# Side-chain swaps in a nanobody against calsequestrin-2

The starting design was a nanobody set against human calsequestrin-2, a calcium-storage protein of heart muscle. Nothing was tested at the bench, so all structures and binding effects here are a model's predictions.

Target sequence: LNFPTYDGKDRVVSLSEKNFKQVLKKYDLLCLYYHEPVSSDKVTQKQFQLKEIVLELVAQVLEHKAIGFVMVDAKKEAKLAKKLGFDEEGSLYILKGDRTIEFDGEFAADVLVEFLLDLIEDPVEIISSKLEVQAFERIEDYIKLIGFFKSEDSEYYKAFEEAAEHFQPYIKFFATFDKGVAKKLSLKMNEVDFYEPFMDEPIAIPNKPYTEEELVEFVKEHQRPTLRRLRPEEMFETWEDDLNGIHIVAFAEKSDPDGYEFLEILKQVARDNTDNPDLSILWIDPDDFPLLVAYWEKTFKIDLFRPQIGVVNVTDADSVWMEIPDDDDLPTAEELEDWIEDVLSGKIN

Starting nanobody: QVQLQESGGGLVQAGGSLRLSCTTSGFKFSRYAMSWFRQAPGEEREFVGAISWSGGSTDYADSVKGRFTISRDNAKNTFYLQMNSLKTEDTAVYYCAASKLRYFDYTPSEYDYWGQGTQVTVSS

Predicted starting complex, target first:
Amino acid sequence: LNFPTYDGKDRVVSLSEKNFKQVLKKYDLLCLYYHEPVSSDKVTQKQFQLKEIVLELVAQVLEHKAIGFVMVDAKKEAKLAKKLGFDEEGSLYILKGDRTIEFDGEFAADVLVEFLLDLIEDPVEIISSKLEVQAFERIEDYIKLIGFFKSEDSEYYKAFEEAAEHFQPYIKFFATFDKGVAKKLSLKMNEVDFYEPFMDEPIAIPNKPYTEEELVEFVKEHQRPTLRRLRPEEMFETWEDDLNGIHIVAFAEKSDPDGYEFLEILKQVARDNTDNPDLSILWIDPDDFPLLVAYWEKTFKIDLFRPQIGVVNVTDADSVWMEIPDDDDLPTAEELEDWIEDVLSGKIN
Amino acid sequence: QVQLQESGGGLVQAGGSLRLSCTTSGFKFSRYAMSWFRQAPGEEREFVGAISWSGGSTDYADSVKGRFTISRDNAKNTFYLQMNSLKTEDTAVYYCAASKLRYFDYTPSEYDYWGQGTQVTVSS
Repeated sequence: LNFPTYDGKDRVVSLSEKNFKQVLKKYDLLCLYYHEPVSSDKVTQKQFQLKEIVLELVAQVLEHKAIGFVMVDAKKEAKLAKKLGFDEEGSLYILKGDRTIEFDGEFAADVLVEFLLDLIEDPVEIISSKLEVQAFERIEDYIKLIGFFKSEDSEYYKAFEEAAEHFQPYIKFFATFDKGVAKKLSLKMNEVDFYEPFMDEPIAIPNKPYTEEELVEFVKEHQRPTLRRLRPEEMFETWEDDLNGIHIVAFAEKSDPDGYEFLEILKQVARDNTDNPDLSILWIDPDDFPLLVAYWEKTFKIDLFRPQIGVVNVTDADSVWMEIPDDDDLPTAEELEDWIEDVLSGKIN
Repeated sequence: QVQLQESGGGLVQAGGSLRLSCTTSGFKFSRYAMSWFRQAPGEEREFVGAISWSGGSTDYADSVKGRFTISRDNAKNTFYLQMNSLKTEDTAVYYCAASKLRYFDYTPSEYDYWGQGTQVTVSS
């Protein structure tokens, strides 16, 4: 996305007890910054000003959409925050219909614009042609679900759509009502397939037909793939989801030939080890995080734009990185598996 | 079909305790703020207390603050009122209420769904 220069127009509304009902009724989707009190402390004041500018820019870019942008002062409007159920100062909340979604990603204009654009879409994308099937099949780096239903009026489609709302925009939900599409995807009526990232075959979710609760429970139980991409829009939530106090982290720049090849090797390792519940490799493309490159290079003492794999301790951020020689040879899948085994067994800390 | 059903009411001596429950079905309980209201004979329904959709925020009428505690269990679709140090003026029919609004309010007209009520009688 090409971002314009901020034009200086104030589009972000300060909410109060007096105006919040009118504002909430005006918009189906509301981006709300529940901010710390604005004090004379220069660090806090600067942090607020930076986030305010991000919100104003996002509001400018999205001004032709039916999206409201608001903020709530945690001190001045403590009673309003209480009514709305906000309990963490400094958080960004997205109010969509009757849902409240806590945004747990990078507070950056491009991240927020894409996140909000994904939220204004229908939670389920309908597939009705061969071309759309091919586009669905090319998505390999997201968790995705696809189901076959009689129509939009089916109680089973409605349950599926409600489950999709729970995970929007992080998990991709697709549906078809077309028998030809269903045949091409080997879907039976009311069947839902679950696609783990980078795997050859989906999992048919057992015990069809499903309630919303059954679908939500299944997806929650399968949210930690063997290989997953770190995404700016959920980076903090993903980082909190460690295994036994560690993350196995792999840097692979997809646009670079060596990074692309390393990612292909990581995919093979993941496919061969998808039955290991103790393994989840977190793939980071440094091109997704231009603002964090310098911080990570300093913290981990590595070059993020070369293939890297390491283990990071979530408590103290200590890390150990596999030595990858400076010649043309990337690790083989077997060498990666051996290294991973040493990490999981505790031989490498 | 939305259903709210109160239970746990009864007769108790002043200074005693009761715990009311509101079991819900037919709607996505975790998305709703929930409130307790009460109505003494010949009076209008009055706000007792409320809890946010997440359970992270509560508010209480001045007359019950410090004596009553509201909680929710989203896994069980159940909303609770713990009443301690009961007084004779707490005698009323107690109602649970839910609103489609993402916020709680103090006014009964802001609530779409109501239980049938449970009687609490506090004797001296």

Residues are numbered sequentially along each chain, without an antibody numbering scheme.

All three of the nanobody's binding loops (CDRs) reached the target. In CDR3, Y103 lay against target F20, K21, L24, K83 and L84, while F104 and Y106 together covered target K79, K82 and K83. Binder D105 and E110 formed salt bridges with target K21, and binder R102 hydrogen-bonded to target T100 and the backbone of G97 and R99.

In CDR2, W53 rested on target T100 and hydrogen-bonded to the backbone of L84. In CDR1, K28 paired with target E162 and E212, and R31 with target D98.

## M34→F, S54→N and G55→S

Introducing these swaps gave essentially no shift in predicted binding. Binder S54 had only grazed target G85, whereas the longer asparagine hydrogen-bonded to its backbone. Positions 34 and 55 made no lasting contact. Elsewhere, binder D105 gained a salt bridge to target K83 and R102 lost its bond to target T100, so gains and losses may have cancelled. The starting design remained the parent sequence, the base for the next variant.

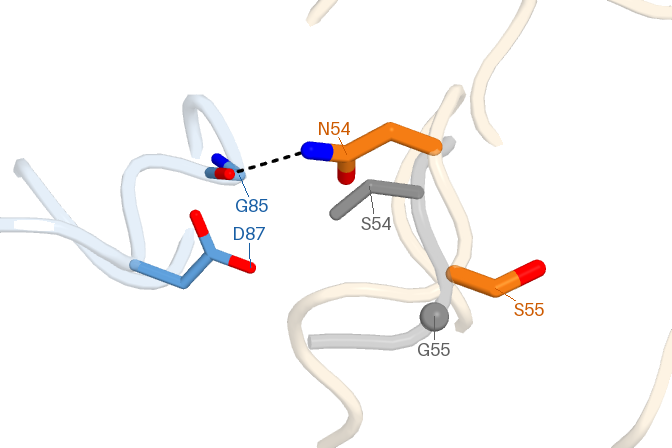
Binder swaps S54→N and G55→S near target G85 and D87, with old side chains gray, new ones orange and target residues blue. Each close-up shows one of several predicted models, with close polar atoms joined by dashes; only those that persist from model to model count as bonds in the text.

## R31→S and S57→R

This variant was predicted to bind far less strongly, and was discarded. Binder R31 had paired with target D98 and leaned on R99 despite their like charges, while binder S57 had touched target K82. Afterwards the nanobody could not be placed reliably. Removing a salt bridge or putting arginine beside a lysine could each have been responsible.

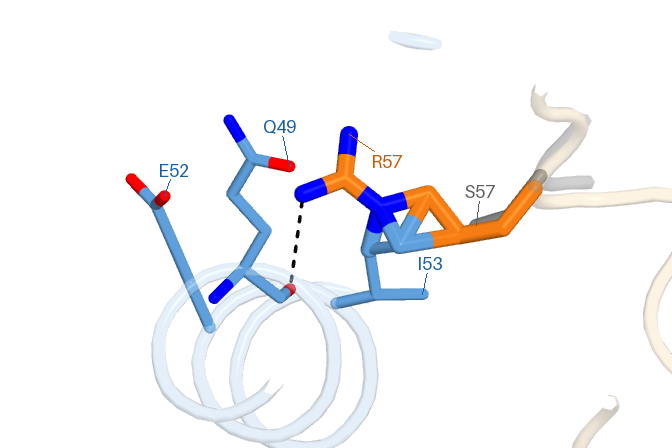
S57→R with target Q49, E52 and I53, the old binder overlaid on the new pose.

## K28→R, M34→F and L101→Y

These swaps rendered the modelled binder neither more nor less potent. Arginine at 28 exchanged the lysine's salt bridges to target E162 and E212 for ones to D98 and E165, apparently an even trade among acidic partners. Binder positions 34 and 101 stayed out of steady contact, and the parent sequence was unchanged.

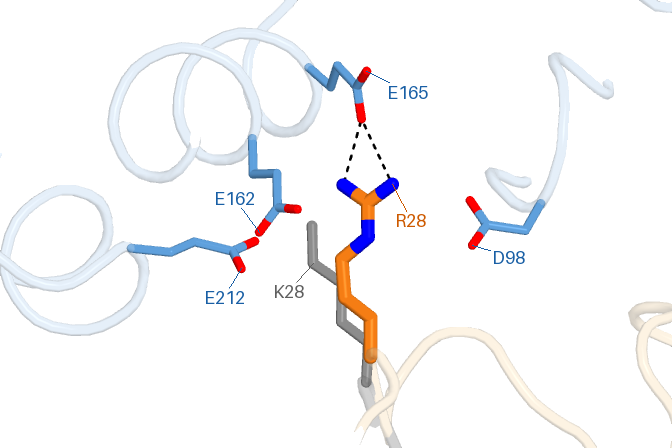
K28→R among target D98, E162, E165 and E212.

## F29→L, S30→D, M34→F and L101→Y

When these swaps entered the parent sequence, predicted binding improved, and all four were carried forward. Unlike the leucine, Y101 lay against target K25, and an aromatic ring suits the hydrocarbon stem of a lysine. Binder D59 also settled against target K82, while R102 lost its bond to target T100.

Binder positions 29, 30 and 34 made no steady contact. Since M34→F and L101→Y had also appeared in the previous variant, the swaps at 29 and 30 may have helped indirectly, but no single swap was isolated.

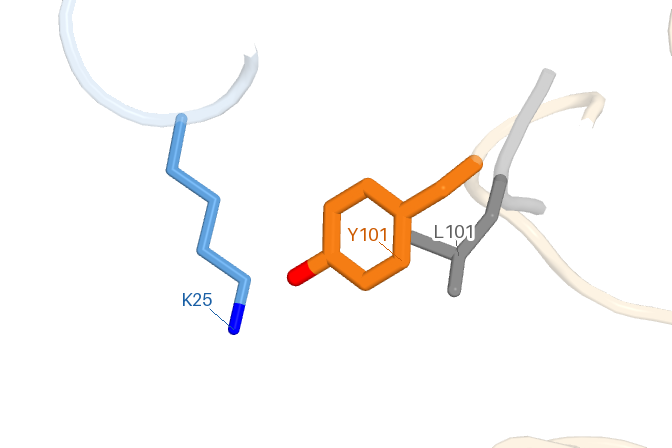
L101→Y beside target K25.

## S54→Y, T58→E, R102→E and E110→Q

This combination severely impaired computed binding and was dropped. In the parent sequence, S54 and R102 had bonded to the target backbone at G85 and G97, T58 had brushed target K82, and E110 had paired with target K21. The variant had no trustworthy pose. Plausible causes included a new negative charge near target D98, the lost salt bridge and crowding by tyrosine.

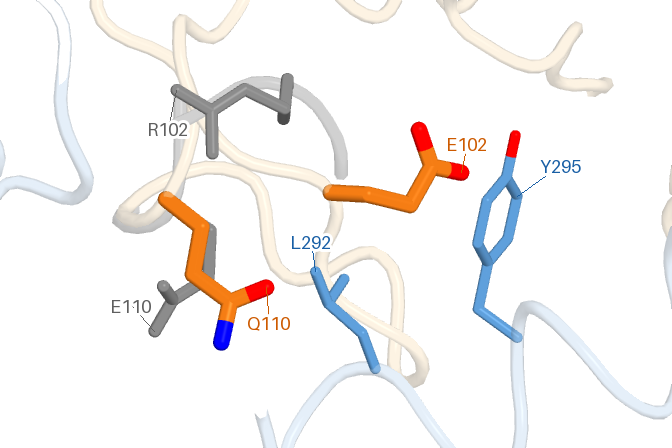
R102→E and E110→Q with target L292 and Y295, the old binder overlaid on the new pose.

## G56→S, S57→T, A98→T and Y101→W

Making these swaps brought an improvement in predicted binding, and the variant became the parent sequence. Serine at 56 supplied a hydroxyl that glycine lacked and hydrogen-bonded to target D87. Binder T57 kept the serine's bond to the backbone of target K82 and, with its extra methyl group, nestled against K82 and G85.

Binder W101 took over the contact with target K25, while T98 had no steady partner. Binder R102 regained bonds to target R99 and T100, and Y32 replaced it against target D98. The closer fit of CDR2 offered a likely explanation, though the credit belonged to the group.

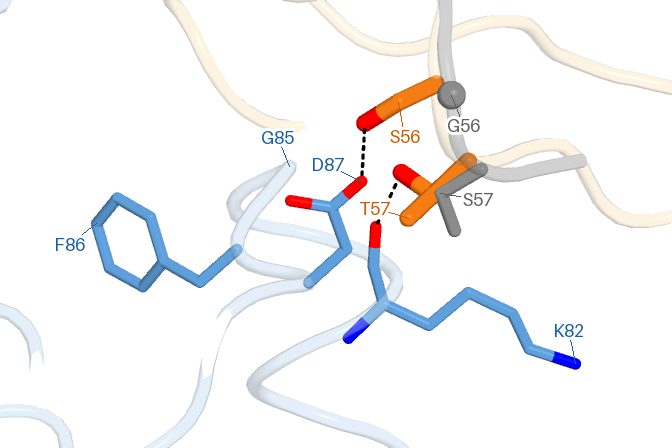
S57→T and G56→S beside target K82, G85, F86 and D87.

## F34→I, S35→G, T98→K and K100→R

The resulting variant was expected to bind about as strongly as the parent sequence, which was retained. None of these binder positions touched the target consistently, before or after. Binder K28 gained a salt bridge to target E213 and W53 met target G85, perhaps offset by binder D59 losing its packing and salt bridge with target K82.

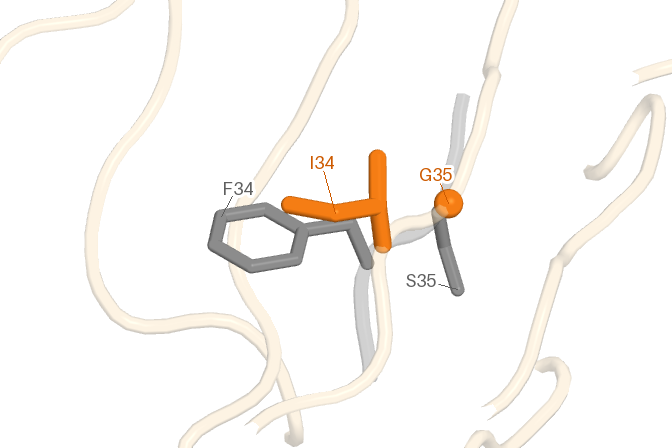
F34→I and S35→G, with no target residue near enough to draw.

## K28→R and W101→Y

This pair left the binder's predicted affinity about the same and was not kept. Arginine preserved the salt bridge to target E212, again suggesting that either positive side chain served at 28. Tyrosine lost the tryptophan's contact with target K25, at no evident net cost.

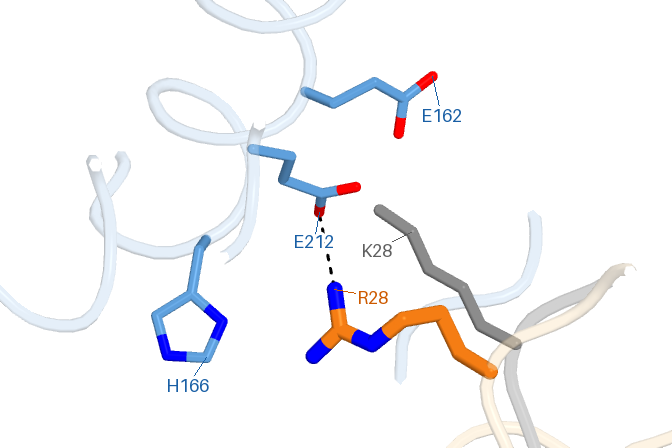
K28→R near target E162, H166 and E212.

## T98→V, K100→R and W101→Y

With these swaps in the parent sequence, modelled binding weakened slightly, so they were set aside. Tyrosine held the contact with target K25 this time, and binder positions 98 and 100 remained off the interface. Binder W53 gained packing against target F86, while R102 lost its bond to the backbone of target R99. That loss may have contributed, but could not be traced to one swap.

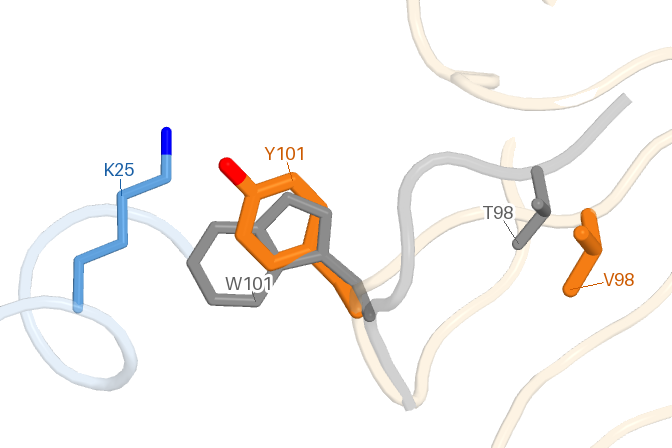
W101→Y and T98→V, shown with target K25.

## D105→A

This single swap sharply impaired predicted binding and was rejected. Binder D105 had formed a salt bridge with target K21, and with alanine there the model found no dependable placement. Because nothing else changed, the aspartate itself mattered, probably by anchoring CDR3 on a lysine-rich surface.

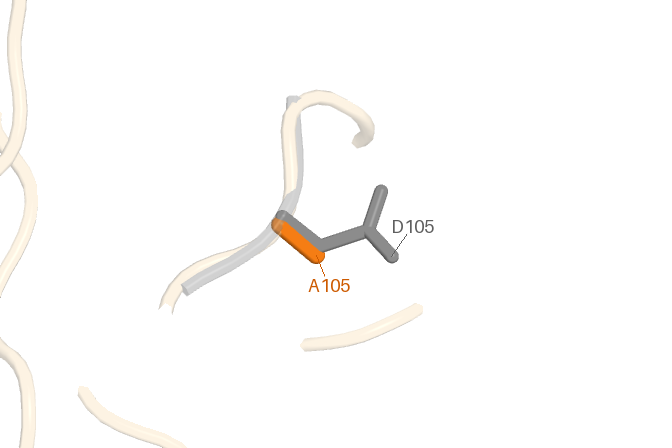
D105→A, with the old binder overlaid on the new pose and no target residue near enough to draw.

## F34→I, S35→G and W101→Y

Introducing this trio produced no real shift in computed binding, and the parent sequence stood. Either ring at 101 rested on target K25, and binder positions 34 and 35 had no steady partners. Binder K28 picked up a contact with target H166, while D59 lost its salt bridge to target K82.

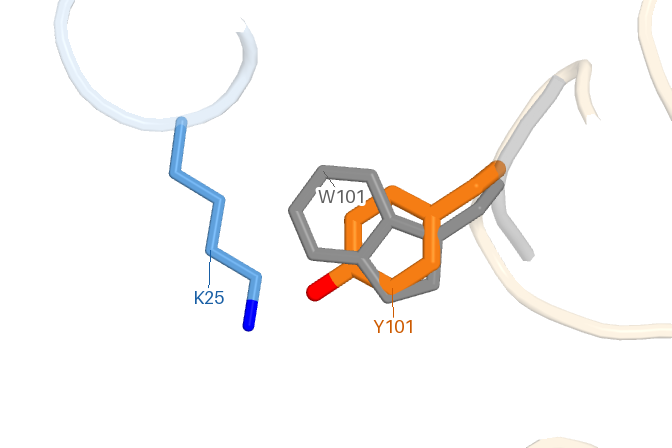
W101→Y beside target K25.

## S35→G, T98→K and K100→R

This variant was predicted to bind slightly more strongly and became the parent sequence. The contacts did not explain the gain: none of the three residues steadily touched the target, and binder D59 lost its salt bridge to target K82. The same swaps had been neutral alongside F34→I, a weak hint that phenylalanine suited position 34 in this setting.

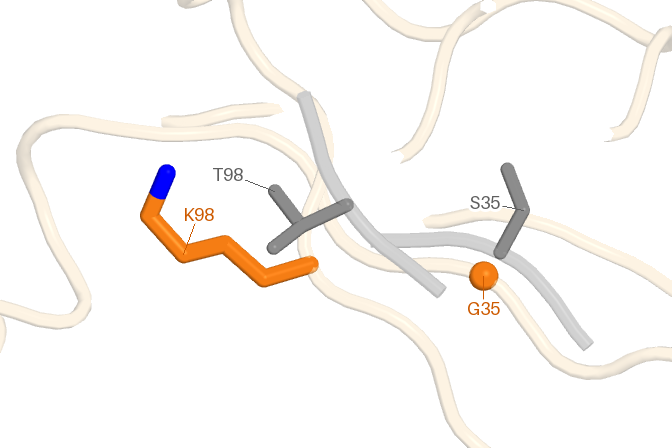
S35→G and T98→K, with no target residue close enough to show.

## K28→H, T58→E and R102→Y

When these swaps were introduced, predicted binding was slightly weakened, and none was kept. Histidine reduced the salt bridge with target E212 to a hydrogen bond, and binder position 58 still only skimmed target K82. Tyrosine at 102 packed against target L84 and L95 but lacked the arginine's bonds to G97, R99 and T100.

Binder W53 gained contact with target G85, while R31 and Y103 lost packing against target D98 and K83, respectively. New nonpolar contacts may have partly made up for the lost polar ones.

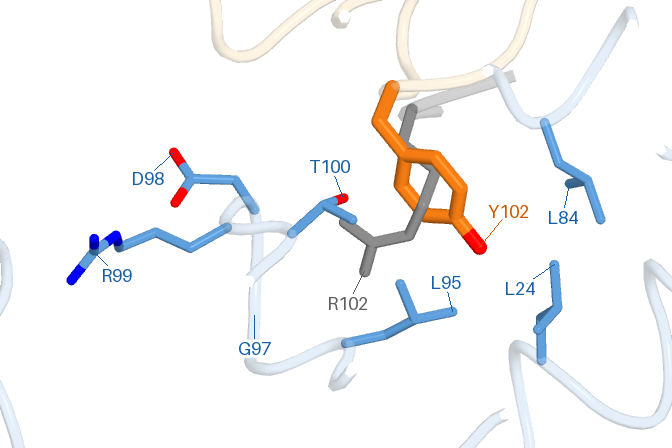
R102→Y among target L24, L84, L95, G97, D98, R99 and T100.

## W53→S

This swap greatly impaired modelled binding and was discarded. The tryptophan had both bonded to the backbone of target L84 and covered T100, whereas serine scarcely reached T100. Binder Y32 also lost its hold on target D98, and S56 traded its bond to target D87 for one to G85. New packing by binder K28 and T57 did not compensate. The large indole ring probably helped seat the surrounding loops as well as making its own contacts.

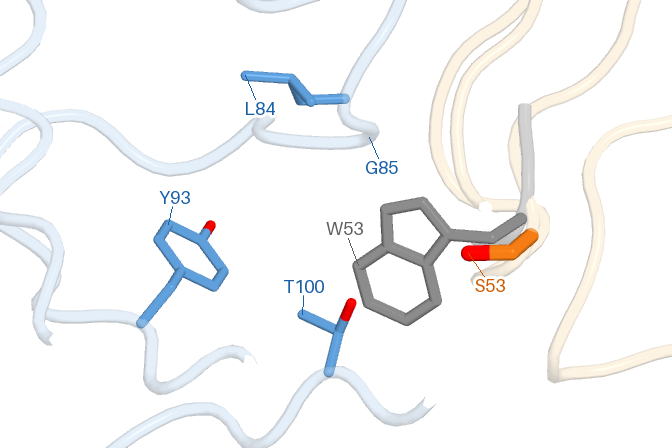
W53→S near target L84, G85, Y93 and T100.

## The final design

The best design was the S35→G, T98→K and K100→R variant, predicted to bind far better than the start and with a confidently modelled interface. Relative to the start it carried F29→L, S30→D, M34→F, S35→G, G56→S, S57→T, A98→K, K100→R and L101→W.

Final nanobody: QVQLQESGGGLVQAGGSLRLSCTTSGFKLDRYAFGWFRQAPGEEREFVGAISWSGSTTDYADSVKGRFTISRDNAKNTFYLQMNSLKTEDTAVYYCAKSRWRYFDYTPSEYDYWGQGTQVTVSS

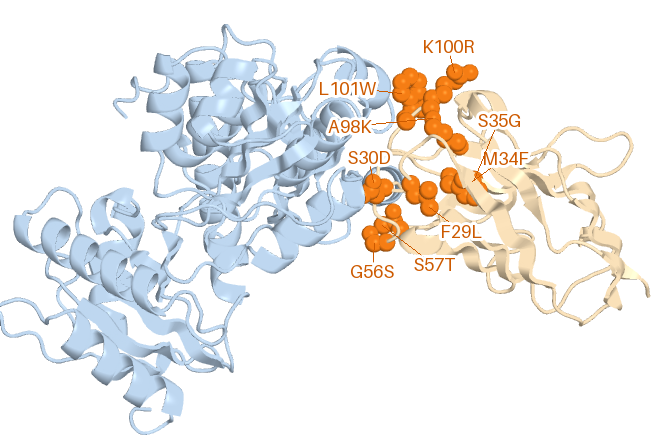
The final complex, with the target pale blue, the binder pale orange and side chains that differ from the start as orange spheres.

## What this target wants from a binder

The predictions most clearly favored tryptophan at binder position 53, against target L84 and T100, and aspartate at 105, facing target K21 and K83. Binder Y103, F104 and Y106 supplied aromatic packing against the target's lysine-rich helices, although they were never varied.

With less certainty, since the swaps came in groups, the predictions favored arginines at binder positions 31 and 102 beside target G97 to T100, and small hydroxyl-bearing residues at 56 and 57 beside target K82 to D87. Lysine or arginine served at binder position 28, and tryptophan or tyrosine at 101.

They argued against shrinking binder W53 or stripping the carboxylate from D105. They also disfavored combinations that removed salt bridges while placing like charges together, such as arginine near target K82 or glutamate near target D98.